Designing a minibinder against peroxynitrite isomerase

Target, peroxynitrite isomerase from Actinomycetes: MSTPGDDARDPDGLGTTIQGPANAAPDSPQRNRPRWEDLPVPDDTANLREGPDLNEACLGLLPLIGAWRGTGEVVYPTIEGPYRFGQQLVFSHDGRPFVGYEARAWLLDEDGKVIRPAARETGFWRPQPDGTLEVLIAHATGIIEIFYGKARTLTSWEIETDAVARTATAKEVTGSHRLYGLVEGGDLAYVDERAMMGQPLQPHLSARLHRIAG

Starting binder: MDRREAYRRALERLRRNPDELRAVFRRDLQDFFDRFLELVDDEAEALSFDEVFRLQAEFIREFKR

All structures and binding outcomes described here are computational predictions, and none comes from an assay.

1. What happens when the binder's phenylalanine 25 goes to isoleucine and arginine 54 to lysine? Prediction: Computed binding goes down sharply. In the starting design, which remains the baseline, Phe25 in helix 2 rests against target Arg49, and Arg54 in helix 4 forms a salt bridge with target Glu56. Although the swaps preserve hydrophobicity and charge, the variant has no reliable bound arrangement, and neither swap can be blamed alone.

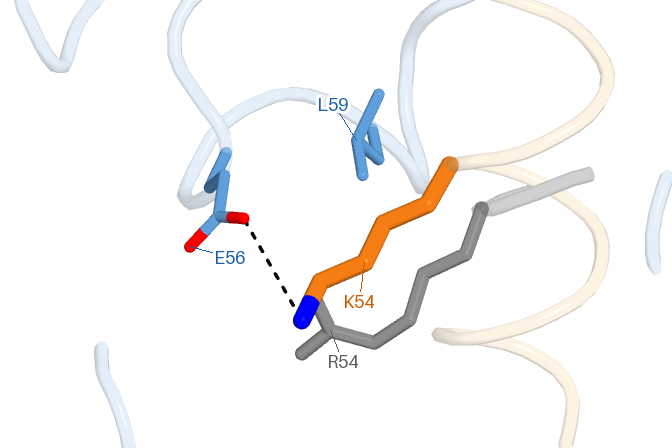
Arginine 54 to lysine near target Glu56 and Leu59, with the old side chain gray, the new one orange and target residues blue. In every panel, a dashed line is a polar contact in that particular model; the discussion ignores those that don't recur across predictions.

2. How does lysine 64 to phenylalanine, near the binder's end, fare? Prediction: The variant is a far poorer predicted binder. Lys64 lies along target Arg49 and Glu50, hydrogen bonds to the backbone of Gly51 and Pro52, and pairs with Asp53. A phenyl ring offers neither charge nor hydrogen bond donors, which probably explains why no convincing complex emerges.

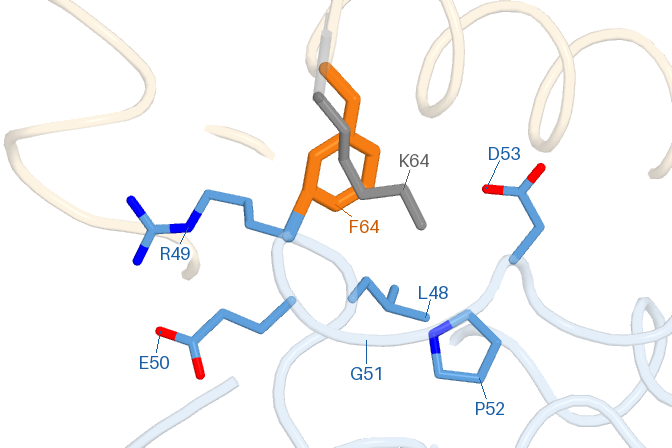
Lysine 64 to phenylalanine beside the target stretch from Leu48 to Asp53.

3. What does isoleucine 60 to leucine do in helix 4? Prediction: Predicted affinity decreases greatly. The binder's Ile60 sits against target Leu48 and Leu62. Leucine is similarly hydrophobic but branches farther from the backbone, so shape may matter here, though the variant's placement is too uncertain to show how.

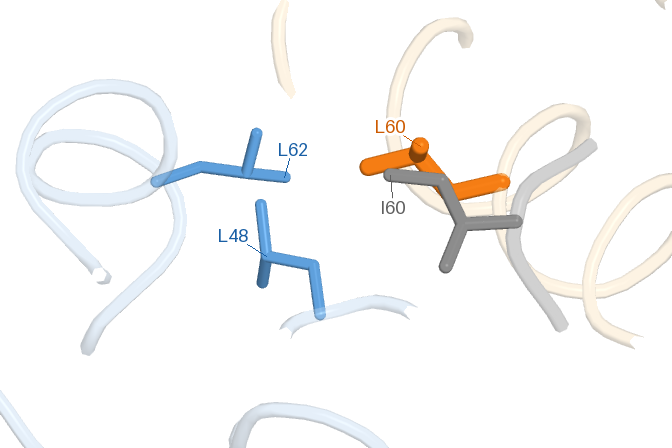
Isoleucine 60 to leucine with target Leu48 and Leu62.

4. What follows from valine 52 to alanine together with arginine 61 to methionine? Prediction: The predicted effect is strongly negative. On binder helix 4, Val52 touches target Leu154 and Arg61 touches target Asp53. The variant does not dock reliably. Less hydrophobic surface or the loss of a positive charge near the aspartate could each contribute.

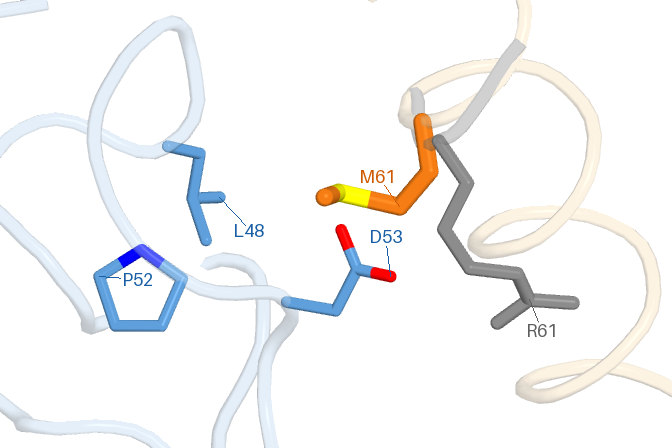
Arginine 61 to methionine, laid onto the baseline's pose, near target Leu48, Pro52 and Asp53.

5. How does the binder respond to leucine 29 to tryptophan in helix 3? Prediction: Computed binding goes down a long way. Leu29 nestles among target Leu48, Arg49 and Gly214. The large indole may not fit this space, although there is no dependable complex in which to check for crowding.

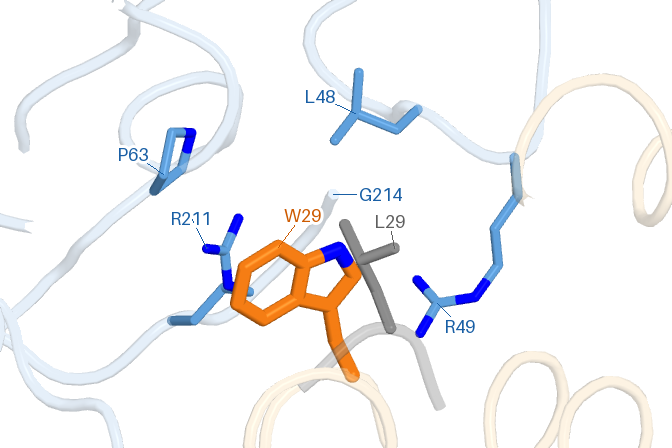
Leucine 29 to tryptophan among target Leu48, Arg49, Arg211 and Gly214.

6. What comes of combining arginine 27 to glutamine, arginine 61 to asparagine and lysine 64 to tyrosine? Prediction: Predicted affinity decreases steeply. The binder's Arg27 only grazes target Arg49, whereas its Arg61 and Lys64 both meet target Asp53. Removing positive charge around that aspartate is a plausible cause, consistent with round 2, but the swaps act together and leave the binding mode unresolved.

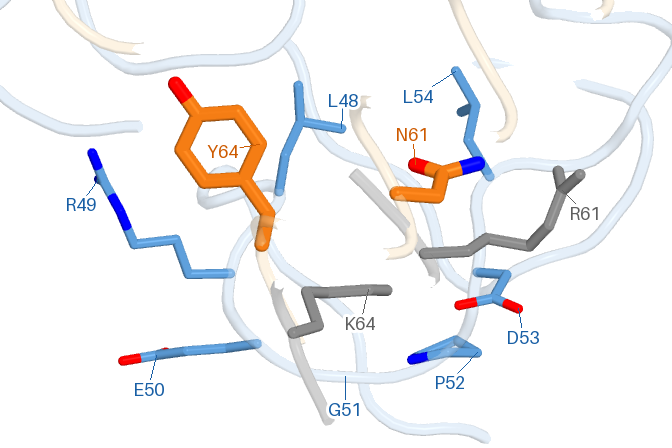
Lysine 64 to tyrosine and arginine 61 to asparagine along target Leu48 to Leu54.

7. What about phenylalanine 25 to glutamate, alanine 57 to tyrosine and isoleucine 60 to leucine? Prediction: This is a much poorer predicted binder. It gives up the ring against target Arg49, adds bulk where binder Ala57 brushes target Leu59 and Leu62, and finds no clear position. The swap at 60 is damaging alone in round 3, so little can be concluded about the other two.

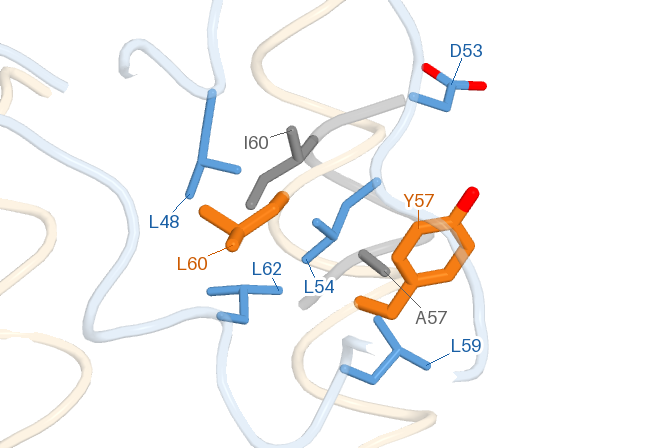
Alanine 57 to tyrosine and isoleucine 60 to leucine near target Leu48, Leu59 and Leu62.

8. How do leucine 29 to glycine, glutamine 30 to leucine and arginine 61 to lysine work together? Prediction: The predicted effect is large and negative. Glycine removes the side chain facing target Leu48 and Arg49 and may loosen helix 3. The other swaps alter the binder's partners for target Gly186 and Asp53. Without a trustworthy complex, any explanation remains tentative.

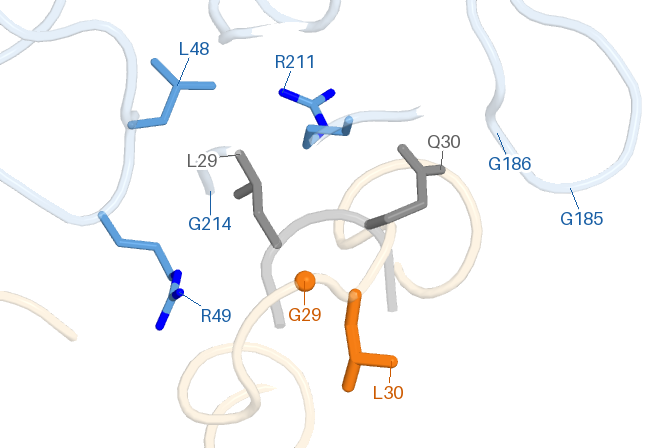
Leucine 29 to glycine and glutamine 30 to leucine, overlaid on the baseline's pose, with target Leu48, Arg49, Gly186 and Gly214.

9. What is the effect of lysine 64 to glutamate? Prediction: Computed binding goes down heavily. The binder loses its well-defined placement. A carboxylate would likely repel target Asp53 and cannot donate hydrogen bonds to the nearby backbone. With round 2, this suggests that the target loop favors lysine's charged amino group.

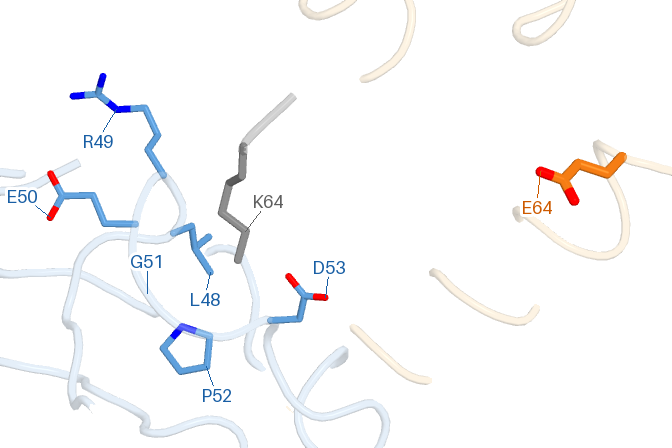
Lysine 64 to glutamate, placed on the baseline's pose, near target Gly51, Pro52 and Asp53.

10. Where does leucine 29 to glutamine lead? Prediction: Predicted affinity decreases sharply. The binder's Gln29 still touches target Leu48 and Gly214, hydrogen bonds to the backbone of Leu48 and Ile65, and makes a main-chain hydrogen bond with Gly214, but the Arg49 contact disappears. The new bonds may not repay the cost of taking an amide out of water and giving up hydrophobic packing.

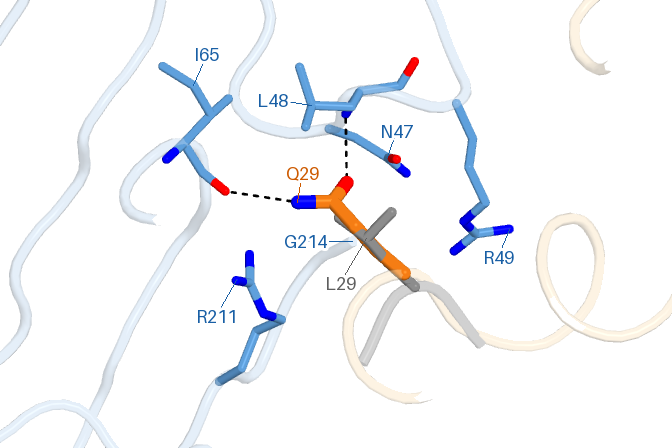
Leucine 29 to glutamine with target Leu48, Arg49, Ile65 and Gly214.

11. What results from leucine 29 to tyrosine plus arginine 61 to tyrosine? Prediction: The pair makes a far poorer predicted binder. No credible docking remains. A ring may be too bulky beside target Leu48 and Arg49, echoing round 5, while the binder also loses a positive charge next to target Asp53.

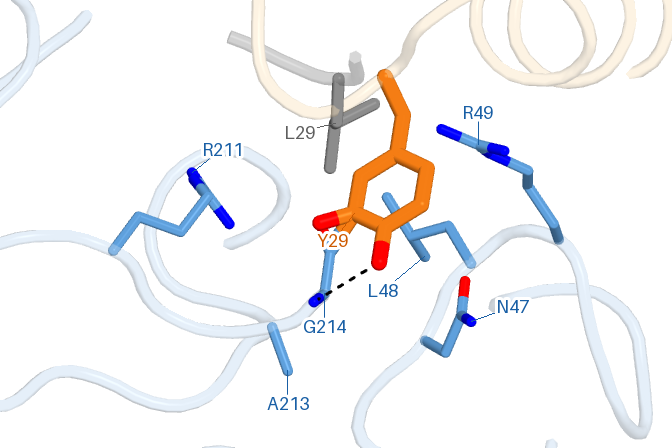
Leucine 29 to tyrosine near target Leu48, Arg49, Arg211 and Gly214.

12. How does helix 4 take phenylalanine 49 to tryptophan, phenylalanine 53 to tyrosine and arginine 54 to aspartate? Prediction: Computed binding is about unchanged, so the starting design stays the baseline. The binder's Trp49 keeps target Thr153 and Leu154 and reaches Ala151 and Arg152. Its Tyr53 retains packing against target Leu59, Gly60, Pro63 and Leu154, adding a hydrogen bond to the Leu154 backbone. Its Asp54 loses the salt bridge to target Glu56 and merely skims Leu59. Gains and losses may cancel, and the bridge appears dispensable in this combination.

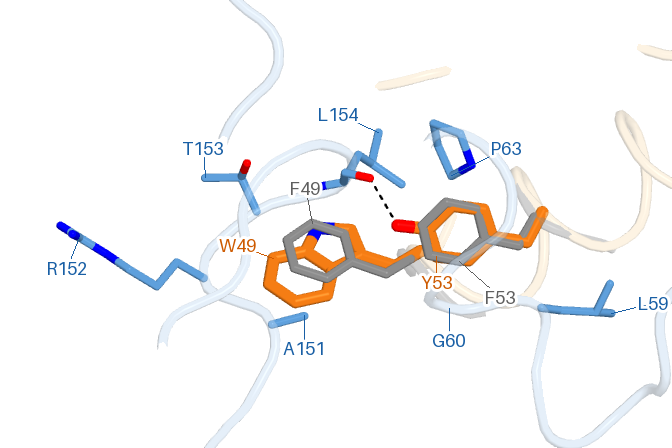
Phenylalanine 53 to tyrosine and phenylalanine 49 to tryptophan with target Leu59, Pro63 and Ala151 to Leu154.

13. What does glutamine 30 to leucine do by itself? Prediction: The predicted effect is strongly negative. The binder's Gln30 lies against target Gly186, and the variant cannot be placed with confidence. That modest contact does not explain so large a drop, but this swap could be enough to account for round 8.

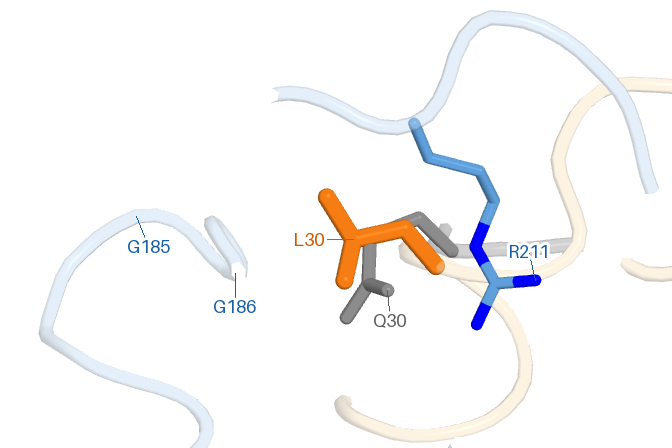
Glutamine 30 to leucine beside target Gly185, Gly186 and Arg211.

14. What happens with phenylalanine 25 to leucine and arginine 54 to glycine? Prediction: Predicted affinity decreases greatly. The binder gives up both its ring against target Arg49 and its charged partner for target Glu56, and its orientation becomes uncertain. Since round 12 tolerates losing the salt bridge, the missing ring or glycine's tendency to weaken helices may matter more.

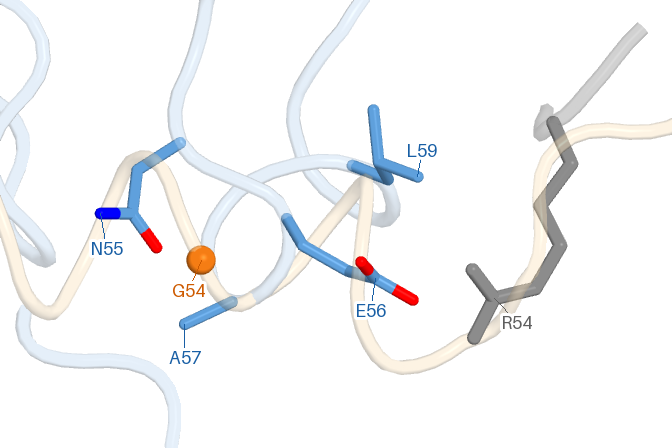
Arginine 54 to glycine, superimposed on the baseline's pose, near target Glu56 and Leu59.

15. How does phenylalanine 49 to aspartate fare? Prediction: Computed binding goes up, and this variant becomes the baseline. The binder's Asp49 stays against target Leu154 but gives up the ring's contact with Thr153. The contacts alone do not explain the gain. A small charged group may suit this edge of the interface, where it could stay partly in water.

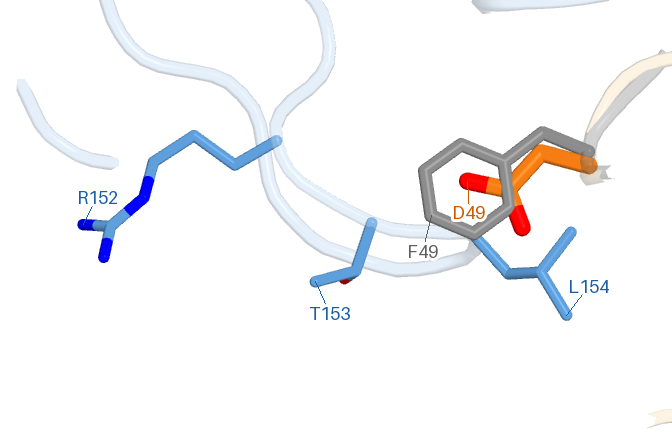
Phenylalanine 49 to aspartate with target Arg152, Thr153 and Leu154.

16. What follows from arginine 26 to glutamate with leucine 29 to isoleucine? Prediction: The predicted effect is positive, and both swaps join the baseline. In binder helix 2, Glu26 keeps the backbone hydrogen bond to target Arg49, and its negative charge may suit that neighbor. The binder's Ile29 retains target Leu48, Arg49 and Gly214, reaches Arg211 and adds a main-chain hydrogen bond with Gly214. Elsewhere, binder Phe53 and Gln56 gain contact with target Leu62, and binder Ala57 with target Leu59, while binder Ile60 leaves target Leu48. This suggests a small resettling, for which neither swap can take sole credit.

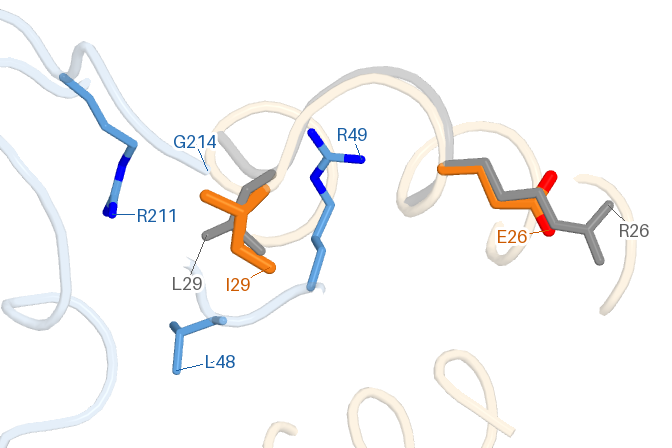
Leucine 29 to isoleucine and arginine 26 to glutamate among target Leu48, Arg49, Arg211 and Gly214.

17. What comes of aspartate 28 to serine, valine 52 to isoleucine and phenylalanine 53 to tyrosine? Prediction: Predicted affinity increases, and all three swaps are kept. Binder position 28, in a loop, remains at the fringe of target Arg49 and Gly214, while binder Ile52 offers target Leu154 a larger hydrophobic group. The binder's Tyr53 preserves the ring's packing and adds hydrogen bonds to the backbone of target Gly60 and Leu154, though its Ala57 slips away from target Leu59. The hydroxyl is a plausible source of the gain, but no round tests it alone.

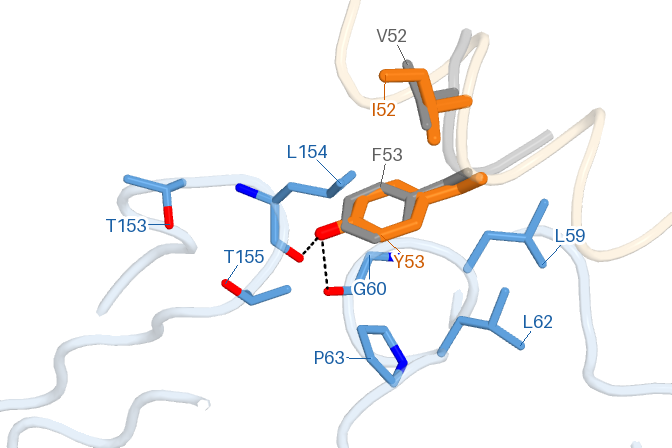
Phenylalanine 53 to tyrosine and valine 52 to isoleucine near target Gly60, Leu62, Pro63 and Leu154.

The design from round 17 is the best overall, a far better predicted binder than the start, with a confidently modelled interface: MDRREAYRRALERLRRNPDELRAVFERSIQDFFDRFLELVDDEAEALSDDEIYRLQAEFIREFKR

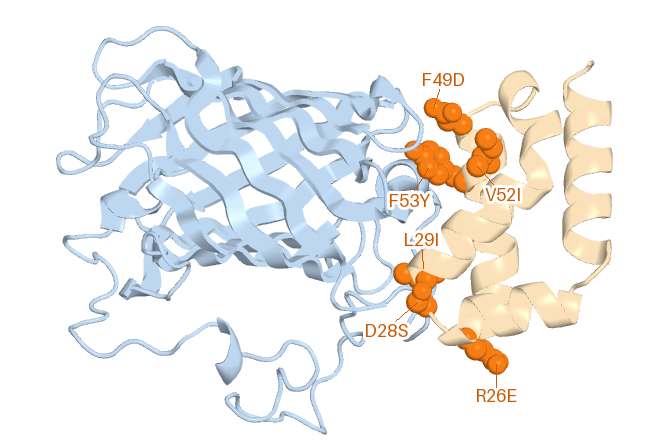
The whole final complex, with the target pale blue, the binder pale orange and side chains that differ from the start as orange spheres.

The predictions favor a hydrophobic center with polar groups that reach the target's backbone. Binder position 29 suits a medium aliphatic side chain, isoleucine in the best design, against target Leu48 and Arg49. The binder's Phe33, never varied, covers target Leu48, Leu62 and Pro63, its Ile60 meets target Leu62, and its Leu37 and Ile52 meet target Leu154. Tyrosine at binder position 53 combines aromatic packing with hydrogen bonding.

Around that center, the predictions favor lysine at binder position 64 for the target loop carrying Asp53, glutamine at 30, and aspartate at 49, which hydrogen bonds to the target's Leu154 backbone in the final model. Support for binder Phe25, Glu26, Ile52, Tyr53, Arg54 and Arg61 is less direct, because these positions change only in combinations. The swaps to avoid, by these predictions, are bulky aromatic or polar residues at 29, aromatic or acidic residues at 64, and leucine at 30 or 60.